The target is a DUF2283 domain-containing protein from the Microgenomates group: MKTKIEYEKKDDVLMIWFSQKKIDFAEQEGDAIMHFSKKNEPVLLEILDASKFLKETSKTLPLQVKQQIFSS

The starting nanobody, numbered sequentially like the target rather than by an antibody scheme: EVQLVESGGGLVQPGGSLTLSCAASGFTFSSYSMAWYRQAPGKKRELVAGIGIKGSADYMDSVKGRFTISRDNAKNSVYLQMNSLRAEDTAVYYCAREIIQGRFDIDNVDSWGQGTLVTVSS

The predicted pose of the binder on its target:
Amino acid sequence: MKTKIEYEKKDDVLMIWFSQKKIDFAEQEGDAIMHFSKKNEPVLLEILDASKFLKETSKTLPLQVKQQIFSS
Amino acid sequence: EVQLVESGGGLVQPGGSLTLSCAASGFTFSSYSMAWYRQAPGKKRELVAGIGIKGSADYMDSVKGRFTISRDNAKNSVYLQMNSLRAEDTAVYYCAREIIQGRFDIDNVDSWGQGTLVTVSS
Repeated sequence: MKTKIEYEKKDDVLMIWFSQKKIDFAEQEGDAIMHFSKKNEPVLLEILDASKFLKETSKTLPLQVKQQIFSS
Repeated sequence: EVQLVESGGGLVQPGGSLTLSCAASGFTFSSYSMAWYRQAPGKKRELVAGIGIKGSADYMDSVKGRFTISRDNAKNSVYLQMNSLRAEDTAVYYCAREIIQGRFDIDNVDSWGQGTLVTVSS
């Protein structure tokens, strides 16, 4: 399964999908929430407050990703 | 343990108003999208309104302009202000926690309250 990256603009959440399996549980640390399948496989990573996070952490992100995060 | 407790339901005349409340506990409330669903007798449970972590709101078409969803992260609470109530709004209303941000779908609800009955007399 290819990783898919989505940006939910209204609530400023970056979503990184690792699979389409059913989510069973999640673990949160700070602004990061990792969702897992029943077999403990990563399914979805949500990064809350994503525009602040990406602006502060890296200039190495591809321009297209930056444009998706910061476009209105 | 996740707990969602609804209150504020009751009997009201058509055109009237009610405010539903949902008190949440057992999780980081500010990190989750929340929603109100309703279920009339003999019908499927349906989305009424959803609210994201930054306060963005979505509504079903039949309640737009009449209902307002809101949240207060300091009180771990979600509210549904219902105005201009109609007989077809009669249902049990459920508070729900959505597991995916920005998506309001019954299949992504992982926690429900017991529900609160709203009856709009004809």

Every structure and every effect on binding here comes from computation, not experiment.

## Step 1: G52N, I53M, R103D

G52N, I53M and R103D together make the binder far less sticky in the prediction. In the starting design, I53 in CDR2 rests against target D11 and L48, while R103 in CDR3 forms a salt bridge with target E6 and lies on target W17. An aspartate near E6 could be repelled, but the variant has no reliable pose to check this against. The starting design remains the template, the best design so far and the base for the next edits.

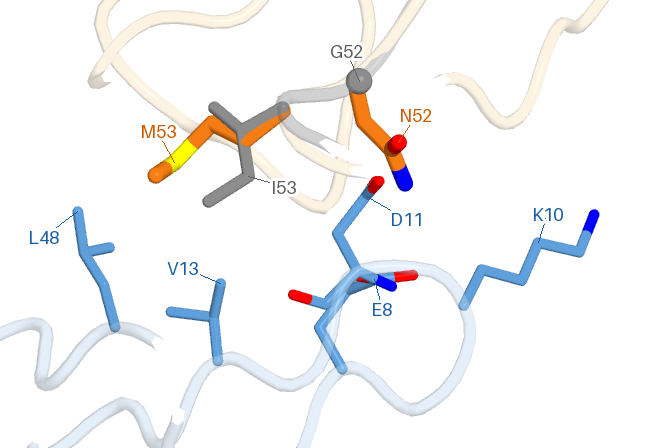
I53M and G52N laid onto the template's pose near target D11 and L48, with old side chains gray, new ones orange and target residues blue. Here and below, any dashes link polar atoms that lie close in one sampled model; the text goes by what most predictions agree on, which may be fewer bonds.

## Step 2: I53N, K54R, R103Q

Against the template, the I53N, K54R, R103Q variant loses on predicted affinity. Arginine keeps the charge that K54 offers target D49, but asparagine is a poor partner for hydrophobic target L48, and glutamine cannot form a salt bridge. The new pose is uncertain, so these are only possible causes.

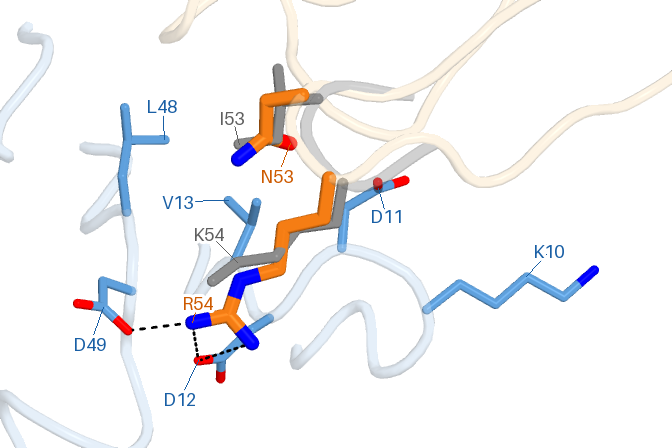
K54R and I53N near target D11, L48 and D49.

## Step 3: G52L, I100V, R103L

With G52L, I100V and R103L, modelled binding drops. I100 in CDR3 sits in a hydrophobic patch made of target W17, I23 and L44, which valine may fill less well. Leucine also adds bulk where G52 only grazes target D11. Without a dependable structure, the cause stays open.

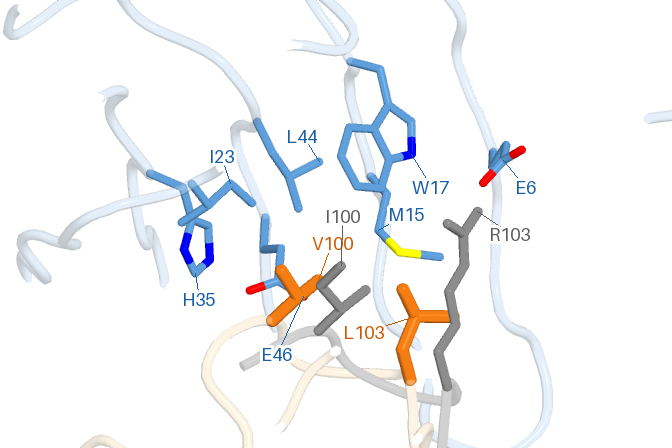
I100V and R103L near target E6, W17, I23 and L44.

## Step 4: K54Y, Q101M, R103V

The combination of K54Y, Q101M and R103V is predicted to be very unfavorable for binding. It removes the positive charges that pair with target D49 and E6, along with the polar Q101 side chain beside target E46. That plausibly suits an acidic surface badly, although the variant cannot be placed with confidence.

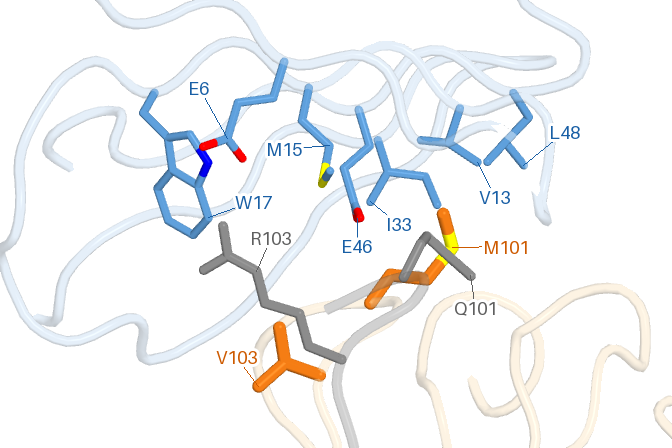
Q101M and R103V near target E6, W17 and E46.

## Step 5: I99L

I99L renders the binder stickier in the model. I99 in CDR3 touches only target I23, whereas leucine also reaches target H35, perhaps because it branches farther from the backbone. The gain comes even though S56 loses its hydrogen bond to target D11 and R103 its salt bridge to target E6. This variant becomes the template.

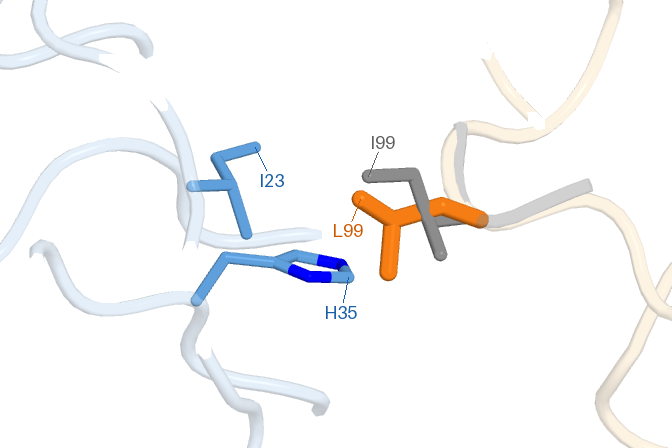
I99L beside target I23 and H35.

## Step 6: A57T, I100L, R103I

The A57T, I100L, R103I variant loses heavily to the template on computed affinity. A57 has no steady target contact, and R103 by now only brushes target W17. That makes the reshaping of the well-packed I100 a natural suspect, but no trustworthy pose emerges, and this step cannot separate the edits.

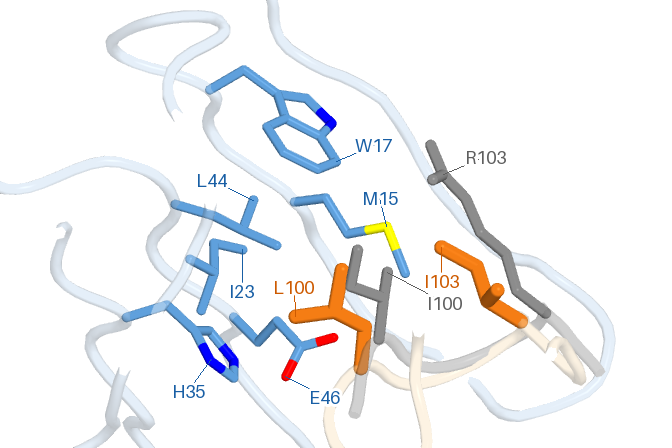
I100L and R103I near target W17, I23 and L44.

## Step 7: I53L, L99E, F104Y

With I53L, L99E and F104Y, predicted binding rises. L53 preserves the backbone hydrogen bond to target D11 and the packing against target D11 and L48. E99 keeps target I23 but gives up H35, Y104 makes a faint new contact with target D11, and Q101 comes off target V13. These contacts don't explain the gain, and no single edit can take the credit. All three enter the template.

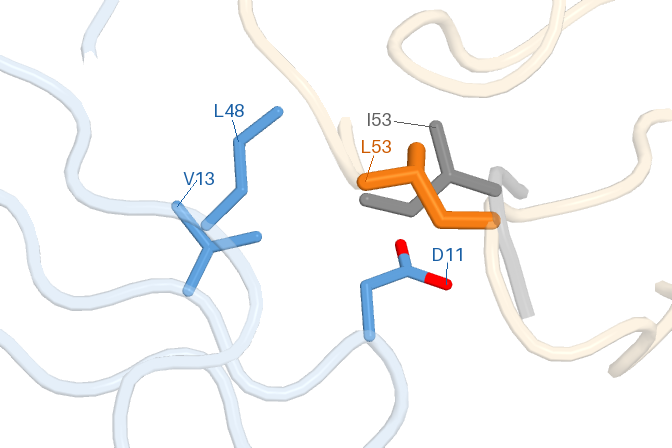
I53L beside target D11, V13 and L48.

## Step 8: Q101H

Q101H is unfavorable for modelled binding. Histidine keeps this CDR3 position's packing and backbone hydrogen bond with target E46, adds another hydrogen bond to it, and touches target V13. Nothing there accounts for the loss, a reminder that extra contacts need not mean a better fit.

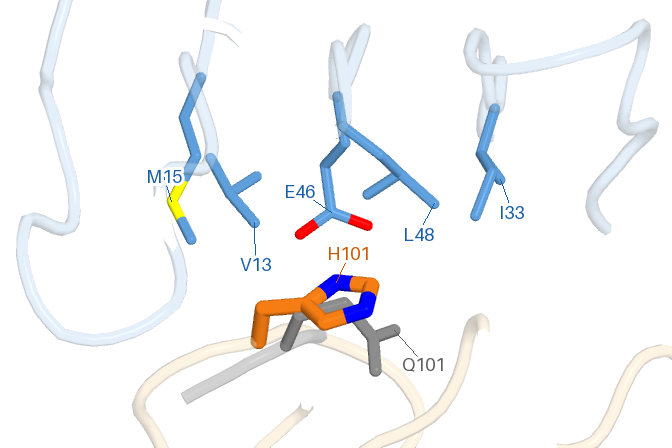
Q101H beside target V13 and E46.

## Step 9: E99R

E99R is predicted to make the binder stickier. Arginine still lies against target I23 and adds a hydrogen bond to the backbone of target D24, while Y32 in CDR1 gains one to target Q28. Arginine's long stem can cover a hydrophobic residue while its tip donates a hydrogen bond, and swapping a negative charge for a positive one near D24 probably helps too. R99 joins the template.

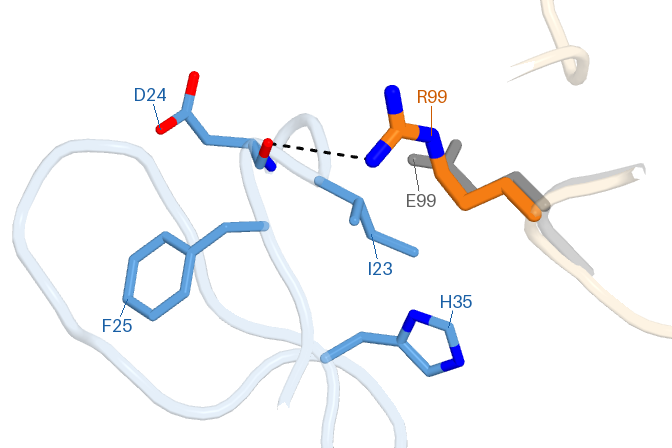
E99R beside target I23 and D24.

## Step 10: Y32R, R99T, G102S

Against the template, the Y32R, R99T, G102S variant loses on expected affinity. Y32 bonds to target Q28 and leans on target I33, whereas R32 merely skims I33. T99 drops the bond to the target D24 backbone. A new hydrogen bond from S102 to target D11 and a restored salt bridge from R103 to target E6 apparently don't compensate.

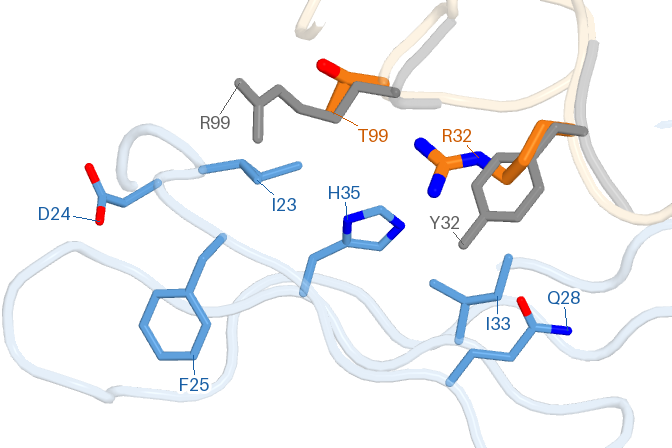
R99T and Y32R near target I23, D24, Q28 and I33.

## Step 11: S31F, I100V, R103G

With S31F, I100V and R103G, computed binding falls steeply. Phenylalanine cannot reproduce the hydrogen bond from S31 in CDR1 to target Q28, valine offers less surface to the hydrophobic patch, and glycine leaves no side chain for target W17. Any of these could matter, as the variant's pose is unresolved.

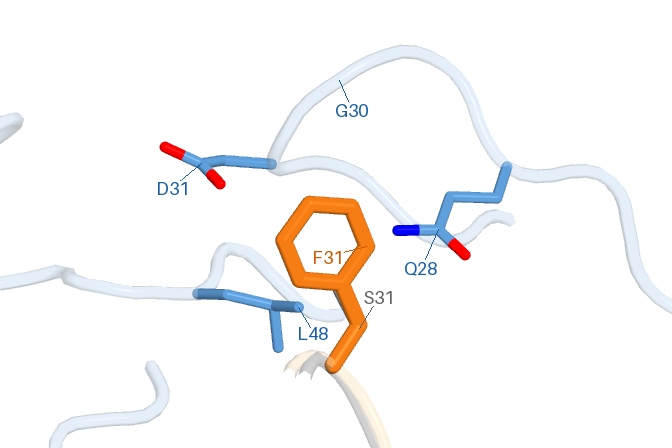
S31F laid onto the template's pose near target Q28, G30 and D31.

## Step 12: L53Q

L53Q is predicted to be unfavorable for binding. Glutamine makes a hydrogen bond to the target D11 backbone but loses leucine's packing against target D11 and L48. The bond from Y32 to target Q28 goes too. The likely lesson is that position 53 needs a nonpolar surface facing L48, despite the acidic residues nearby.

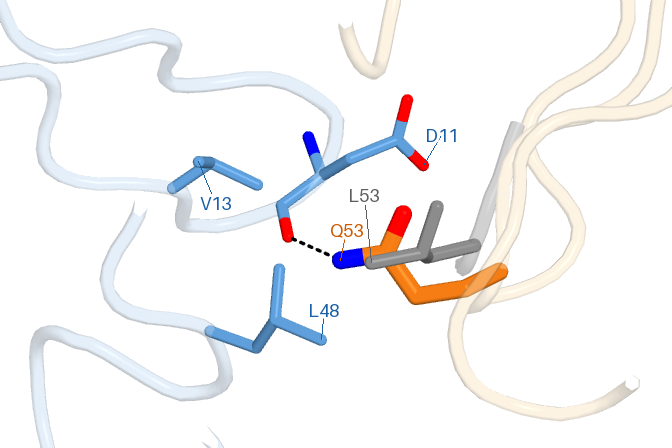
L53Q beside target D11 and L48.

## Step 13: L53R, K54R, R99L

The L53R, K54R, R99L variant falls far behind the template on predicted affinity. R53 keeps leucine's contacts and takes over the salt bridge to target D49, while R54 pairs with target D12 instead. L99 trades the target D24 backbone bond for contact with target H35. That lost bond or the cost of burying a charge against target L48 might outweigh the new salt bridges, but neither is tested alone here.

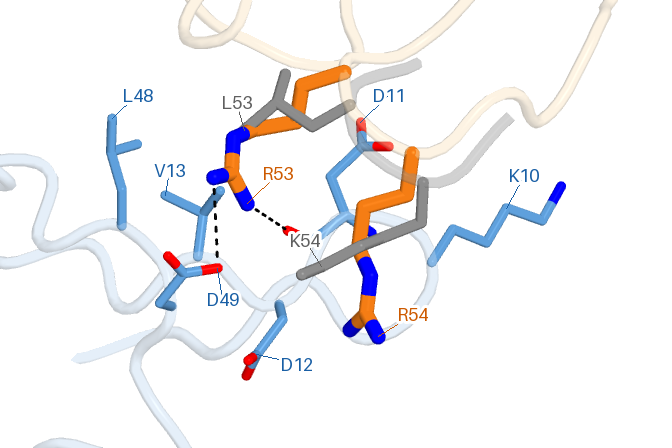
L53R and K54R near target D12, L48 and D49.

## Step 14: I100L

With I100L alone, modelled binding drops sharply. In this template I100 nestles among target M15, W17, I23 and L44. Leucine exchanges M15 for target H35, and Y32 loses its bond to target Q28. The two side chains are isomers, so the patch seems to select for shape as well as hydrophobicity. This edit may also account for much of the loss in step 6.

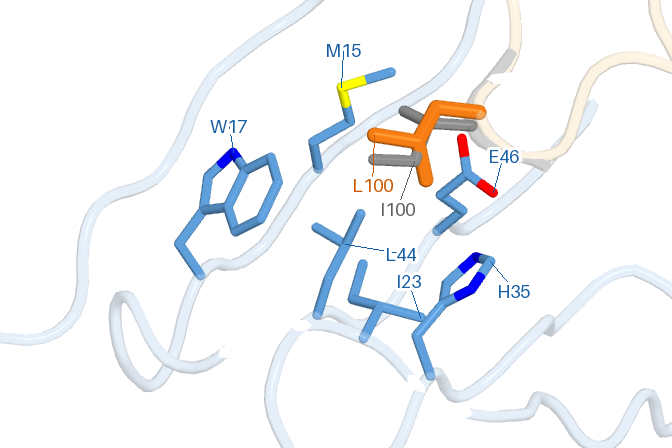
I100L among target M15, W17, I23, H35 and L44.

## Step 15: R99T

R99T is unfavorable for computed binding. Threonine holds on to target I23 but loses the target D24 backbone bond, presumably because it is too short. As in step 10, R103 regains its salt bridge to target E6 without rescuing the variant.

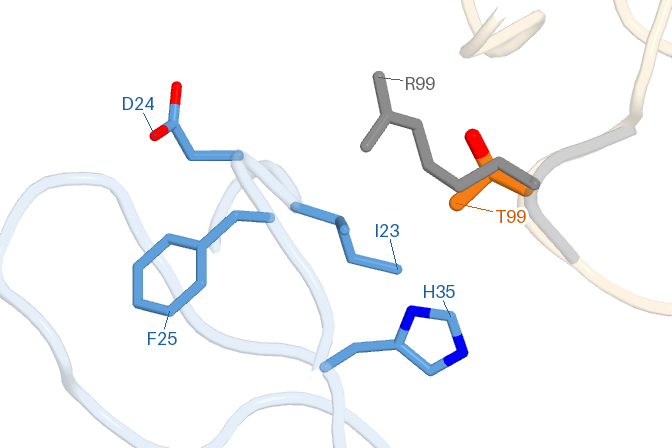
R99T beside target I23 and D24.

## Step 16: K54V

K54V leaves the binder less sticky in the prediction. Lysine runs along target D11 and ends in a salt bridge with target D49, whereas valine makes only glancing contact with target K10 and D11. Both reach and positive charge probably count on this acidic stretch.

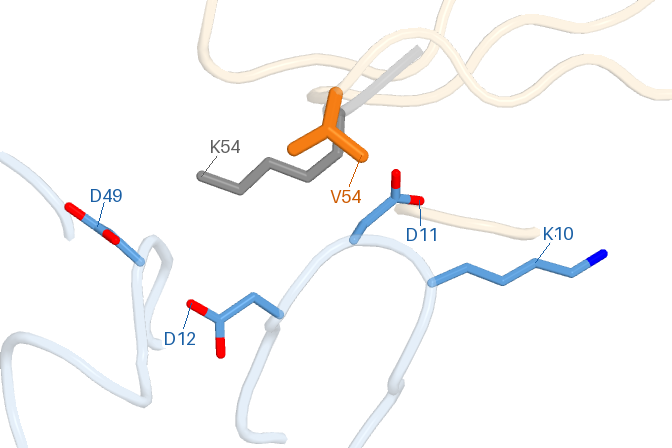
K54V near target K10, D11 and D49.

## Step 17: S31Q

Against the template, S31Q loses by a wide margin on modelled affinity. Glutamine keeps a hydrogen bond to target Q28, adds others to target D31 and the target G30 backbone, and touches target L48. The contacts don't explain the loss. Crowding, or the cost of stripping water from a larger polar group, is a possibility.

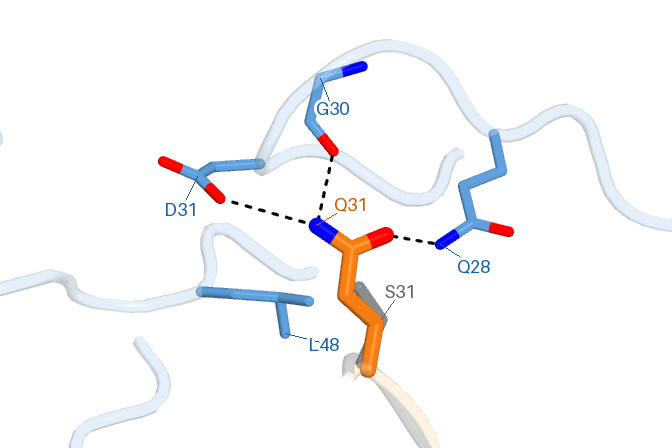
S31Q near target Q28, G30, D31 and L48.

## Step 18: K54S, D58Q, R103H

With K54S, D58Q and R103H, predicted binding drops. S54 forms hydrogen bonds with target D11 and the target K10 backbone, but the salt bridge to target D49 is gone. Q58 loses a marginal contact with K10, and H103 no longer rests on target W17. The result fits step 16, though all three edits may contribute.

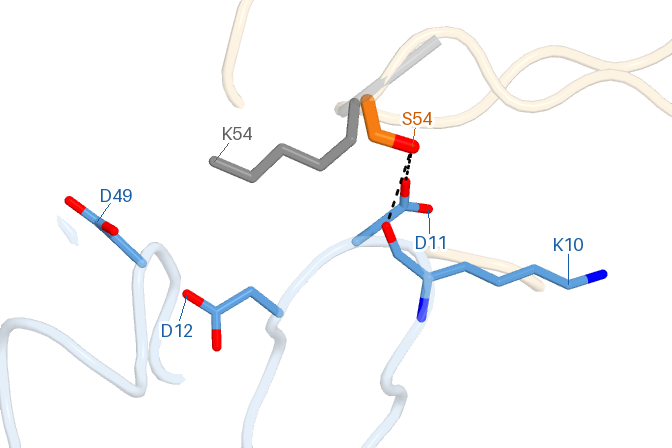
K54S near target K10, D11 and D49.

## Step 19: L53Y, E98I, R99L

Together, L53Y, E98I and R99L are strongly unfavorable for predicted binding. Y53 bonds to the backbone of target D11, D12 and D49, while K54 comes off D11 and gains a salt bridge with D12. L99 lacks the target D24 bond, and Y32 loses target Q28 and I33. Position 98 has no steady target contact before or after. The binder may be shifting toward its CDR2 contacts at the expense of CDR1, but which edit drives this is unclear.

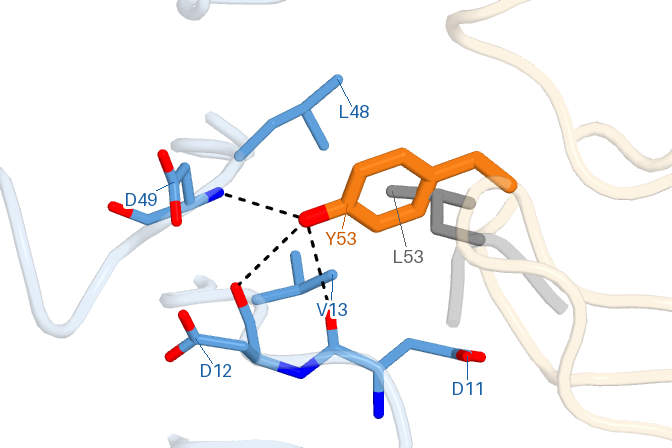
L53Y near target D11, D12, L48 and D49.

## What this target wants

The best design overall is the template from step 9. It differs from the start by I53L, I99R and F104Y and is predicted to bind far better, with moderate confidence in the modelled interface.

Its sequence: EVQLVESGGGLVQPGGSLTLSCAASGFTFSSYSMAWYRQAPGKKRELVAGIGLKGSADYMDSVKGRFTISRDNAKNSVYLQMNSLRAEDTAVYYCARERIQGRYDIDNVDSWGQGTLVTVSS

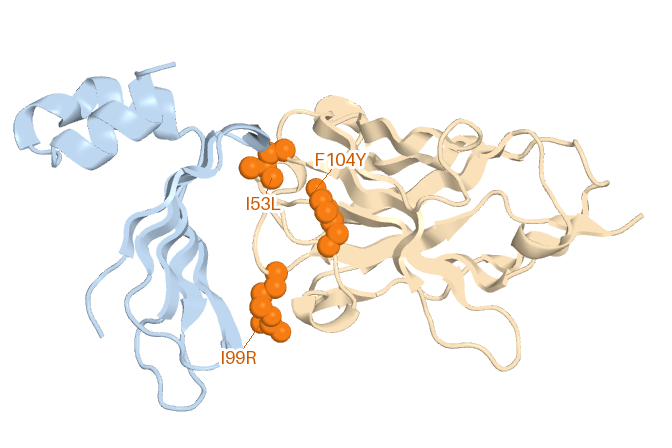
The whole final complex, target pale blue and binder pale orange, with the side chains changed by I53L, I99R and F104Y as orange spheres.

In CDR3, the predictions favor isoleucine at 100 for the patch of target M15, W17, I23 and L44. They favor arginine at 99, long enough to cover I23 and bond to the target D24 backbone, and glutamine over histidine at 101 beside target E46. R103 rests on target W17 and is sensible to keep, although it is never edited alone and its salt bridge to target E6 appears dispensable.

In CDR2, they favor an aliphatic residue at 53 against target L48 and lysine at 54 for target D49. In CDR1, they favor a small serine at 31 facing target Q28, with Y32 alongside contacting Q28 and target I33. The separate contributions of I53L and F104Y are unknown.

The predictions argue against enlarging position 31, putting glutamine at 53, using short uncharged residues at 54 or threonine at 99, and treating leucine as a safe substitute for I100. Added hydrogen bonds and salt bridges are no guarantee either, since several variants gain them and still lose predicted affinity.